The surface to be covered here is mostly greasy, with an acidic rim. It belongs to a HigA-family addiction module antidote protein from Pseudomonadota, the antitoxin half of a toxin–antitoxin pair. The binder is a nanobody, numbered sequentially along the chain shown.

Target sequence: MSREVALVHPGEILLKDWLEPLGISQYALANAIGVPRRRINEIVRGQRAISADTATRLGAFFDVDAQGWLALQAWGIG
Starting binder sequence: QVQLVESGGGLVQAGDSLRLSCAASGLDSSSYRMGWFRQAPGREREFVASISYSGTTYYGTDSVKGRFAISRDNAKNTMYLQMNSLKPEDTAVYYCAAWKESSSGELLVYWGQGTQVTVSS

Here is the predicted structure of the unmutated complex.
Amino acid sequence: MSREVALVHPGEILLKDWLEPLGISQYALANAIGVPRRRINEIVRGQRAISADTATRLGAFFDVDAQGWLALQAWGIG
Amino acid sequence: QVQLVESGGGLVQAGDSLRLSCAASGLDSSSYRMGWFRQAPGREREFVASISYSGTTYYGTDSVKGRFAISRDNAKNTMYLQMNSLKPEDTAVYYCAAWKESSSGELLVYWGQGTQVTVSS
């Protein structure tokens, strides 16, 4: 499928739609949810997929459905 | 319409404790997450802690974990930050924030005006 009709990479959504508006650094997010800082950085840069474990932790942190993160990733990987 | 008012800041000595409060009005409290951020002079704003309506907590750095405790009284629509074993590096303006996802999927964020915490050695 064309990326032009698909959602942006979930890492870009994480950075631009959640972290930046709240002023939460990648470092602070990684510490808060208990994952390595590199994992968050690689996700944001589009270099790492969001695993089920990471999606669950993000969902809990932001209080949103973890399936939303996984659904965005399915579109972005295509 | 939405107002967040911080209180409890002040000047204390290293090792002291301080409790910050954030009274919220104009919120449907069940749909908002709340948190504390801080900004020291010349530094970027830093995430300190957040708490969900159900009481799940997160902390932004190892330096505050175990020393700070965030809590929330949903009946009073008030959030607290208990700060123990304060250090000079905790000196900052502390901001209360509340946020939610709108029905269109956009992030809505509200900020208080801040309360100064100064920790002298």
């Amino acid at each position: 499928m064309s990326r032009e009709v698909a959602l942006v990479h979930p890492g870009e959504i994480l950075l631009k739609d959640w972290l930046e508006p709240l002023g939460i650094s990648q470092y602070a997010l990684a510490n808060a949810i208990g994952v390595p800082r590199r994992r968050i950085n690689e996700i944001v840069r589009g270099q790492r997929a969001i695993s089920a474990d990471t999606a669950t932790r993000l969902g809990a942190f932001f209080d949103v459905d973890a399936q939303g993160w996984l659904a965005l990733q399915a579109w972005g990987i295509g | 319409q939405v107002q967040l008012v911080e209180s409890g800041g002040g000047l204390v000595q290293a090792g002291d404790s301080l409790r910050l409060s954030c009274a919220a009005s104009g919120l449907d409290s069940s749909s908002y997450r709340m948190g504390w951020f801080r900004q020291a002079p010349g530094r970027e704003r830093e995430f300190v802690a957040s708490i969900s309506y159900s009481g799940t907590t997160y902390y932004g750095t190892d330096s505050v974990k175990g020393r700070f405790a965030i809590s929330r009284d949903n009946a009073k629509n008030t959030m607290y930050l208990q700060m123990n074993s304060l250090k000079p590096e905790d000196t900052a303006v502390y901001y209360c924030a509340a946020w939610k996802e709108s029905s269109s999927g956009e992030l809505l964020v509200y900020w208080g005006q801040g309360t100064q915490v100064t920790v002298s050695s």

On the target, W18, P21, L22, I24, A28, A32, A60 and F61 supply the greasy part, N31 offers a polar spot, and D17, D63 and D65 supply negative charge. In the starting binder, framework F37, F47 and W111 cover L22, I24, A28 and F61 between them. From CDR1, R33 sits against D63. From CDR2, Y58 lies over A32, A60 and F61, Y59 is just within reach of N31 and A32, and framework G60 makes a backbone hydrogen bond to N31. From CDR3, W99 and V109 cover L22, E101 lies on W18, and L107 covers W18, P21 and L22.

Nothing here was tested at the bench: the structures, and every effect on binding, are a model's predictions.

## Variant 1: positions 58 and 59

What happens with two CDR2 substitutions, Y to R at position 58 and Y to R at position 59?

Result: The pair is predicted to be severely damaging, so the starting design remains the running best. The model cannot settle this variant on the target, so its new contacts cannot be read. Binder Y58 had covered A32, A60 and F61; arginine gives up that aromatic ring and brings charge to a greasy patch, which probably hurts. The share owed to position 59 is unknown.

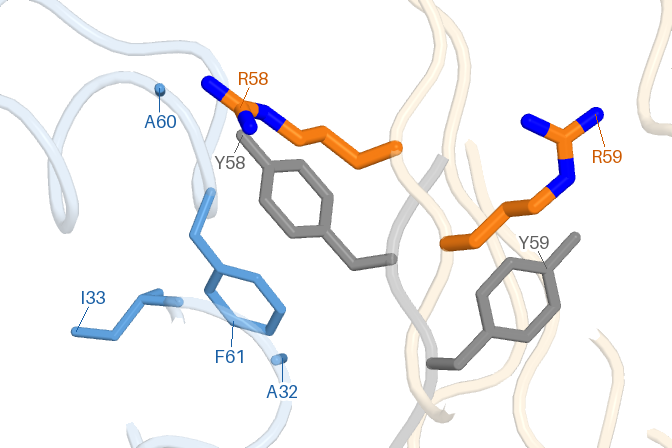
Y to R at positions 58 and 59, with the old side chains gray, the new ones orange and target residues A32, I33, A60 and F61 blue. Only one of the repeated predictions is pictured each time, with dashes for its possible hydrogen bonds; the text follows the consensus of the predictions, so the two can differ.

## Variant 2: positions 58 and 59

Would Y to M at position 58 with Y to W at position 59 do better or worse than the running best?

Result: A large predicted loss; the running best stays. Again no trustworthy placement emerges. Methionine is greasy, but it has neither the ring nor the polar end of tyrosine, a likely weakness over A32, A60 and F61. Tryptophan at 59 cannot be judged from this pairing.

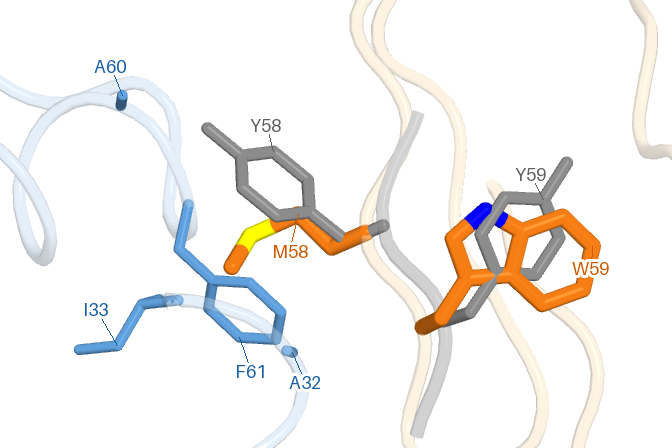
Y to M at position 58 and Y to W at position 59, laid onto the earlier design's pose, near target residues A32, I33, A60 and F61.

## Variant 3: position 57

What does T to A at position 57, also in CDR2, do on its own?

Result: Binding is predicted to be essentially unchanged, and the running best is kept. Neither threonine nor alanine has a lasting contact with the target, so the side chain here probably matters little.

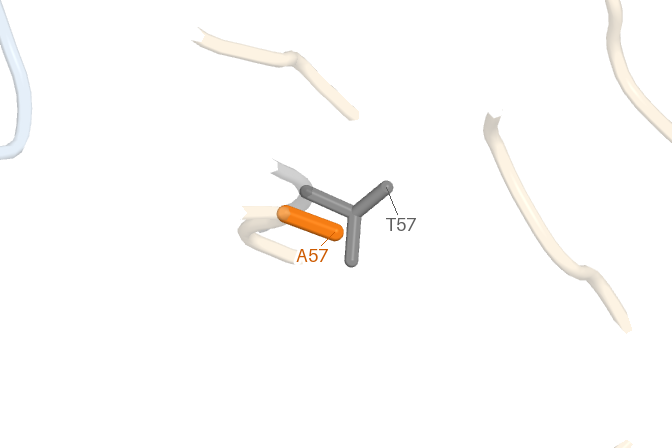
T to A at position 57, where no target residue is close enough to be drawn.

## Variant 4: positions 58 and 59

How does the design respond to Y to N at position 58 together with Y to L at position 59?

Result: This variant is expected to hurt binding badly, and it is set aside. The model finds no reliable arrangement on the target. Asparagine is polar but small and has no ring, so it probably cannot cover A32, A60 and F61 as binder Y58 does. Leucine at 59 may contribute too.

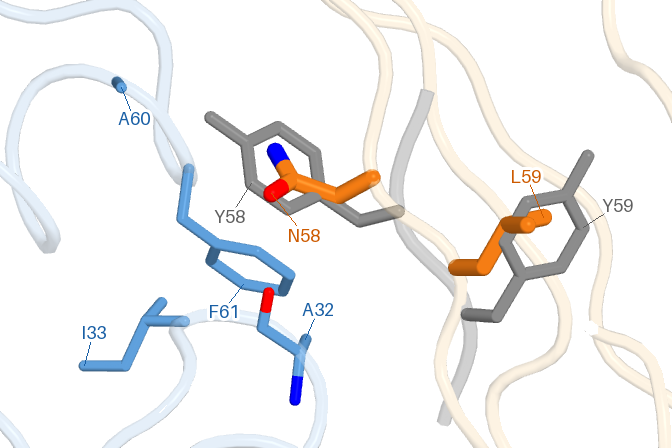
Y to N at position 58 and Y to L at position 59, near target residues A32, I33, A60 and F61.

## Variant 5: positions 59 and 101

What if Y to W at position 59 in CDR2 is joined by E to R at position 101 in CDR3?

Result: The pair is predicted to strengthen binding, and both substitutions are carried forward. The backbone at W59 now hydrogen-bonds with N31 and A32, where Y59 had only grazed them. R101 still lies on W18, as E101 did, but its positive charge probably suits the target's acidic rim better. Nothing here separates the two effects.

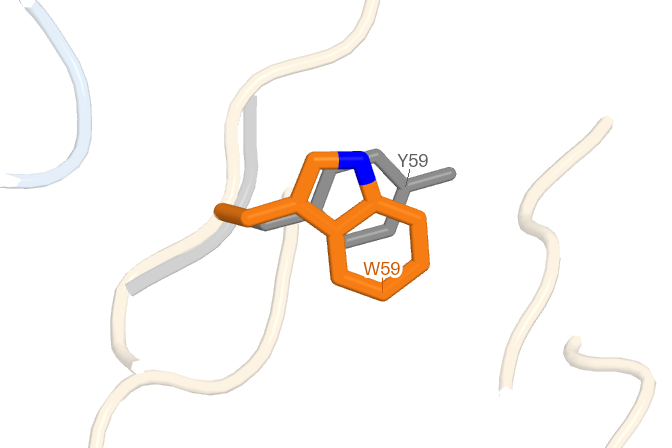
Y to W at position 59, where no target residue is close enough to be drawn.

## Variant 6: positions 58 and 107

Can the running best accept Y to L at position 58 along with L to W at position 107 in CDR3?

Result: Binding is predicted to be far weaker, so neither change is kept. In the running best, the Y58 side chain also hydrogen-bonds to the backbone of A60, and leucine cannot do that. L107 had covered W18, P21 and L22; whether the larger tryptophan could do so is unclear, because the variant has no dependable pose. The blame cannot be divided.

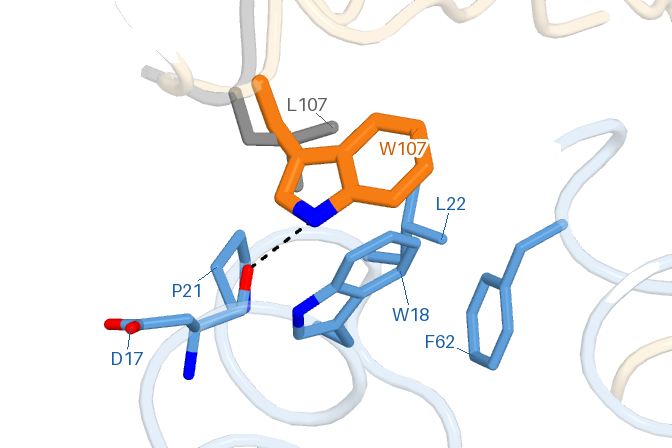
L to W at position 107, near target residues D17, W18, P21, L22 and F62.

## Variant 7: positions 50 and 99

What follows from S to A at position 50 in CDR2 plus W to Q at position 99 in CDR3?

Result: A heavy predicted loss leaves the running best in place. S50 only brushes F61, whereas W99 lies against L22. Glutamine is polar and has no aromatic ring, so it is probably a poor match for that leucine. The model offers no firm pose to confirm this, and the two changes were not separated.

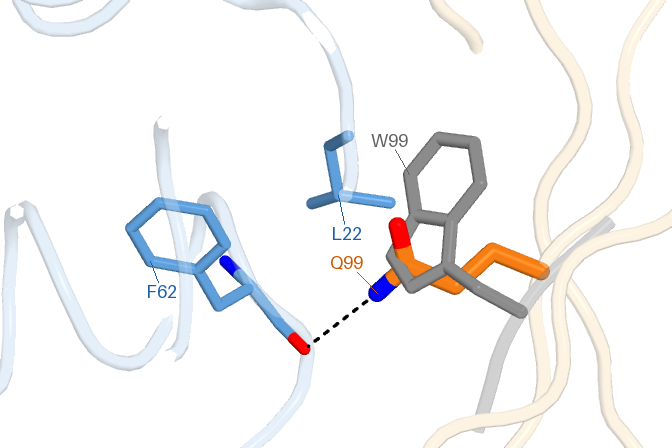
W to Q at position 99, near target residues L22 and F62.

## Variant 8: positions 33 and 59

Does the running best tolerate R to Y at position 33 in CDR1 with W to T at position 59?

Result: No; the combination is predicted to bind much more weakly and is dropped. R33 had formed a salt bridge with D63, which uncharged tyrosine cannot make, while W59 had backbone hydrogen bonds with N31 and A32. Threonine is also much smaller than tryptophan, a possible handicap. Without a settled pose, the contacts cannot show which change did the harm.

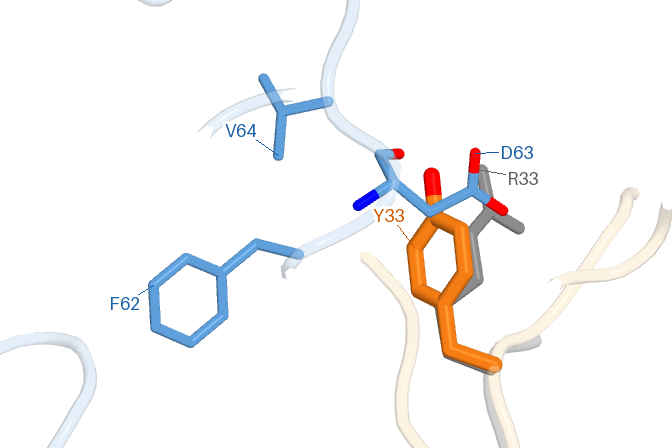
R to Y at position 33, laid onto the earlier design's pose, near target residues F62, D63 and V64.

## Variant 9: positions 34 and 107

What do M to R at position 34 in CDR1 and L to A at position 107 achieve together?

Result: A predicted gain, so R34 and A107 both join the running best. Position 34 has no lasting target contact before or after. A107 gives up the cover over P21 and L22 but keeps W18, and its backbone now hydrogen-bonds with that of D17. Nearby binder residue E106 also comes to rest on D17. The small alanine may let the loop sit closer, though M34R could share the credit.

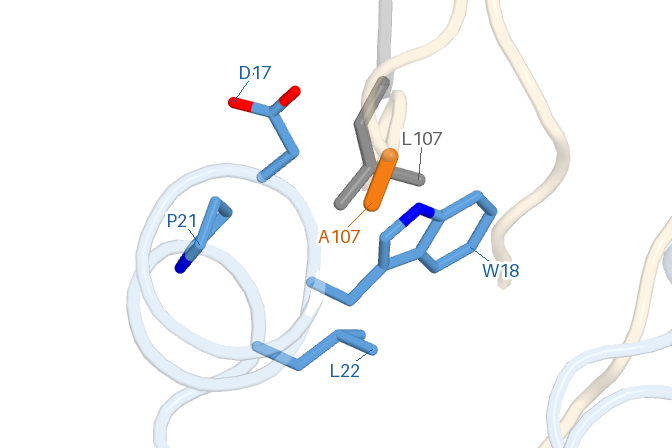
L to A at position 107, near target residues D17, W18, P21 and L22.

## Variant 10: positions 31 and 107

Is S to R at position 31 in CDR1, combined with A to V at position 107, a help or a hindrance?

Result: A hindrance, by prediction; the running best stands. Position 31 makes no lasting contact in either form. V107 stays on W18, but the backbone bond to D17 disappears, as does E106's contact with D17. Valine's extra bulk may disturb the loop, though S31R has not been ruled out as a cause.

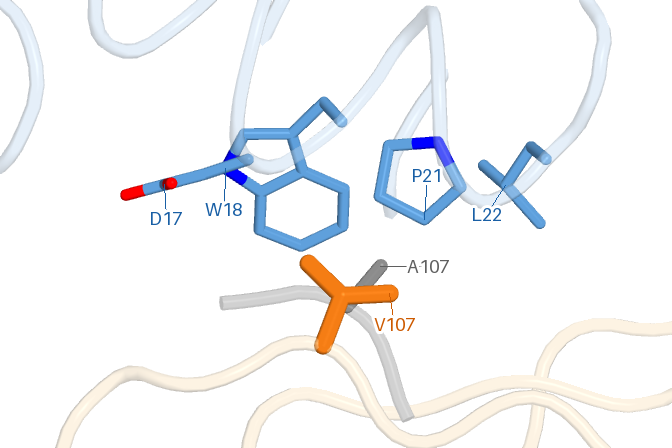
A to V at position 107, near target residues D17, W18, P21 and L22.

## Variant 11: position 107

And if A to P at position 107 is the only substitution?

Result: It is predicted to bind more weakly, and alanine is retained. P107 touches both D17 and W18, yet the backbone hydrogen bond to D17 is gone and E106 no longer rests there. Proline is bulkier and stiffer than alanine, which probably costs the loop its favorable shape. Here the loss belongs to position 107 alone.

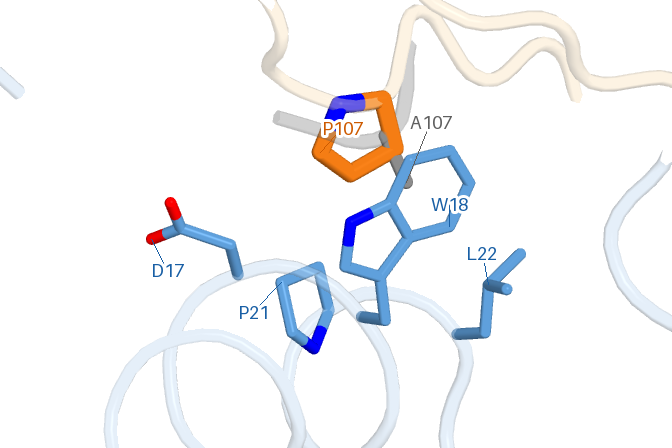
A to P at position 107, near target residues D17, W18, P21 and L22.

## Variant 12: positions 59 and 100

What is the effect of W to V at position 59 with K to Y at position 100 in CDR3?

Result: The variant is predicted to be strongly damaging and goes no further. V59 keeps the backbone bond to N31 but loses the one with A32. K100's faint touch on W18 also vanishes with tyrosine. Valine's smaller size may matter at 59, but the two changes remain tangled.

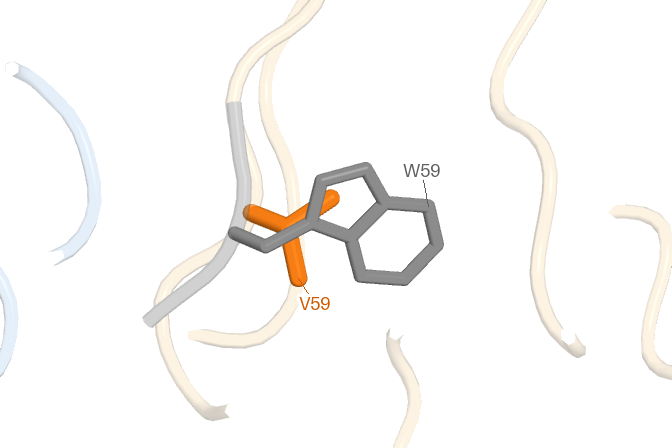
W to V at position 59, where no target residue is close enough to be drawn.

## Variant 13: positions 59 and 106

How does W to Y at position 59 fare beside E to P at position 106 in CDR3?

Result: A predicted loss, and the running best is unchanged. Y59 keeps the backbone bond with A32 but not the one to N31. P106 moves off D17 and onto P21. Tyrosine is still aromatic but smaller than tryptophan, which may count against it; the proline may be equally responsible.

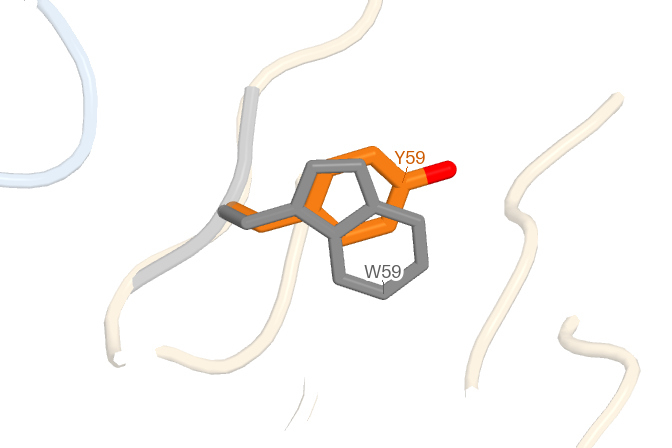
W to Y at position 59, where no target residue is close enough to be drawn.

## Variant 14: positions 50 and 107

What should be expected of S to I at position 50 with A to L at position 107?

Result: Binding is expected to suffer greatly, so both are rejected. Yet greasy contact grows: I50 lies on F61, and L107 covers W18, P21 and L22. What goes missing is the backbone bond between A107 and D17, along with E106's contact there. The added bulk may force a poorer fit, but the contacts do not fully explain so large a loss.

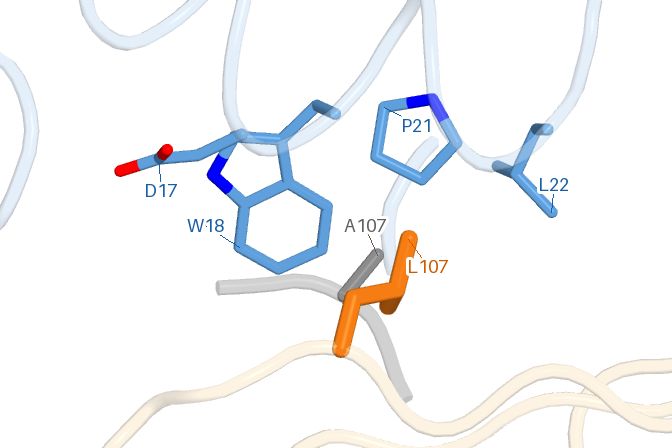
A to L at position 107, near target residues D17, W18, P21 and L22.

## Variant 15: position 59

What does W to S at position 59 show when nothing else changes?

Result: It is predicted to weaken binding, and tryptophan stays. Both backbone bonds, to N31 and with A32, survive, so they cannot account for the loss. The large aromatic side chain itself seems to help, though the contacts do not show how.

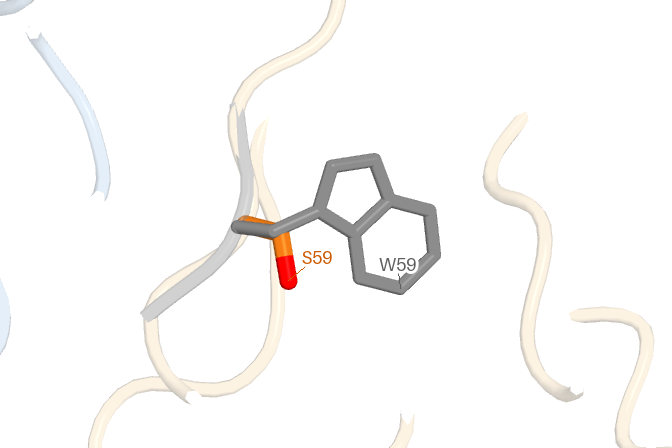
W to S at position 59, where no target residue is close enough to be drawn.

## Variant 16: position 33

What happens when R to G at position 33 is made alone?

Result: The substitution is predicted to be advantageous, and G33 enters the running best. That is surprising on contacts alone: R33 had a salt bridge with D63 and side-chain hydrogen bonds to the backbone of A60 and F61, while G33 merely skims F62, D63 and V64. In exchange, binder S52 rests on D63, the Y53 backbone hydrogen-bonds to D63, and R101 shifts from V64 to D65. Removing a large side chain may make room for these neighbors.

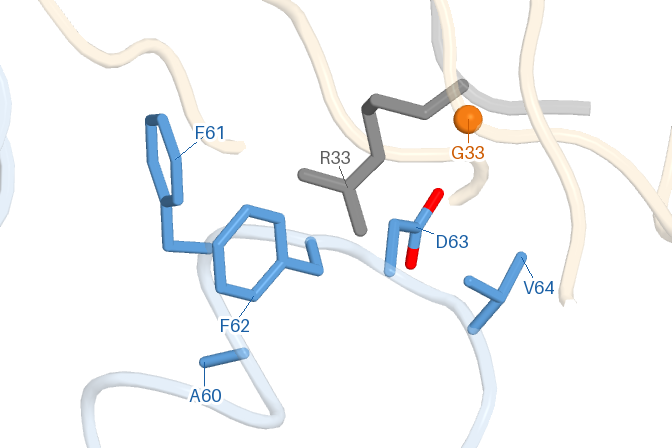
R to G at position 33, near target residues A60, F61, F62, D63 and V64.

## Variant 17: position 51

Does trimming I to V at position 51 in CDR2 matter?

Result: Hardly at all; the variant is predicted to be tolerated with no real change, and the running best keeps isoleucine. Both side chains are greasy, similar in size and only graze D63.

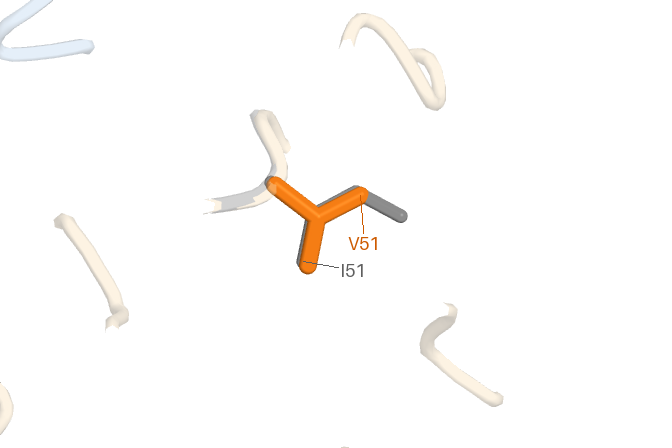
I to V at position 51, where no target residue is close enough to be drawn.

## Variant 18: positions 53 and 58

Where does Y to K at position 53 in CDR2, paired with Y to L at position 58, leave the design?

Result: Far behind, with a large predicted loss, so neither is adopted. K53 keeps the backbone bond to D63 and adds a salt bridge and a side-chain hydrogen bond. L58 still covers A32 and F61 but loses A60, including the hydrogen bond to its backbone. The missing ring and polar end of tyrosine probably outweigh the new charge pairing, although K53 was not tested alone.

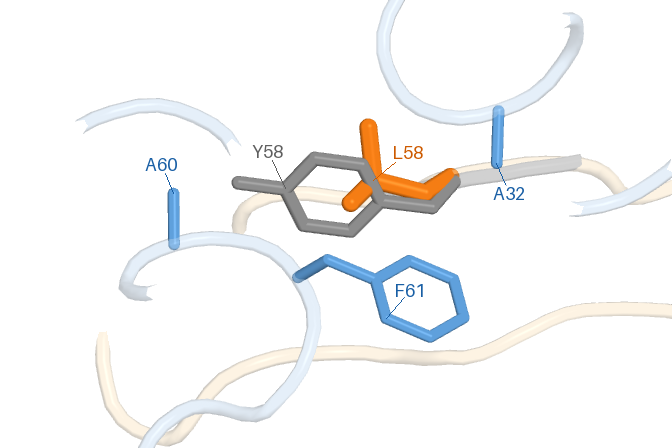
Y to L at position 58, near target residues A32, A60 and F61.

## Variant 19: positions 50 and 107

What becomes of the running best with S to F at position 50 and A to Y at position 107?

Result: The model predicts much weaker binding, and the running best holds. No credible pose is found, so the fate of A107's backbone bond with D17 is unknown. Both new side chains are large and aromatic, and crowding is a reasonable suspicion at either position.

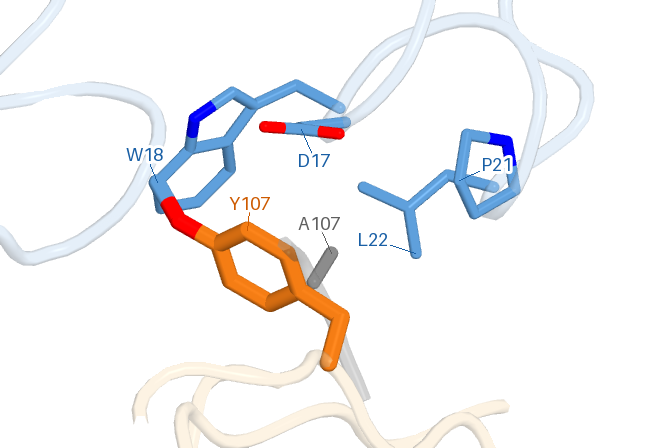
A to Y at position 107, near target residues D17, W18, P21 and L22.

## What this target wants from a binder

The overall best is the running best after R to G at position 33. It differs from the start by G33, R34, W59, R101 and A107, and is predicted to bind far more tightly.

Final binder sequence: QVQLVESGGGLVQAGDSLRLSCAASGLDSSSYGRGWFRQAPGREREFVASISYSGTTYWGTDSVKGRFAISRDNAKNTMYLQMNSLKPEDTAVYYCAAWKRSSSGEALVYWGQGTQVTVSS

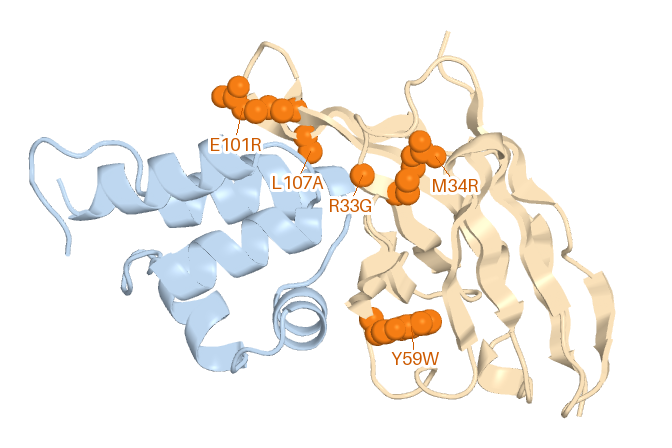
The whole final complex, with the target pale blue, the binder pale orange and the side chains that differ from the start shown as orange spheres.

The predictions favor an aromatic side chain with a polar end at position 58, over A32, A60 and F61. Arginine, methionine, asparagine and leucine all came with heavy losses there, though always beside a second change. At position 59 they favor tryptophan: serine alone was worse, and threonine, valine and tyrosine fell in pairs.

At position 107 they favor small alanine, whose backbone meets D17. Proline alone was worse, and valine, leucine and tyrosine lost ground in company. Filling this spot with bulk is best avoided, even when it adds greasy contact. Bulk at position 50 is also suspect, but unproven.

Near the acidic rim, the predictions favor glycine over arginine at position 33, so a salt bridge is not always worth its space. Arginine at 101 pairs with D65 in the final model, but its benefit was never separated from that of W59, nor that of R34 from A107. W99, against L22, is best left aromatic, with the caution that glutamine was tried only alongside a change at 50. F37, F47, V109 and W111 supply the rest of the greasy cover and were never varied. Positions 51 and 57 look indifferent to the small trims tried.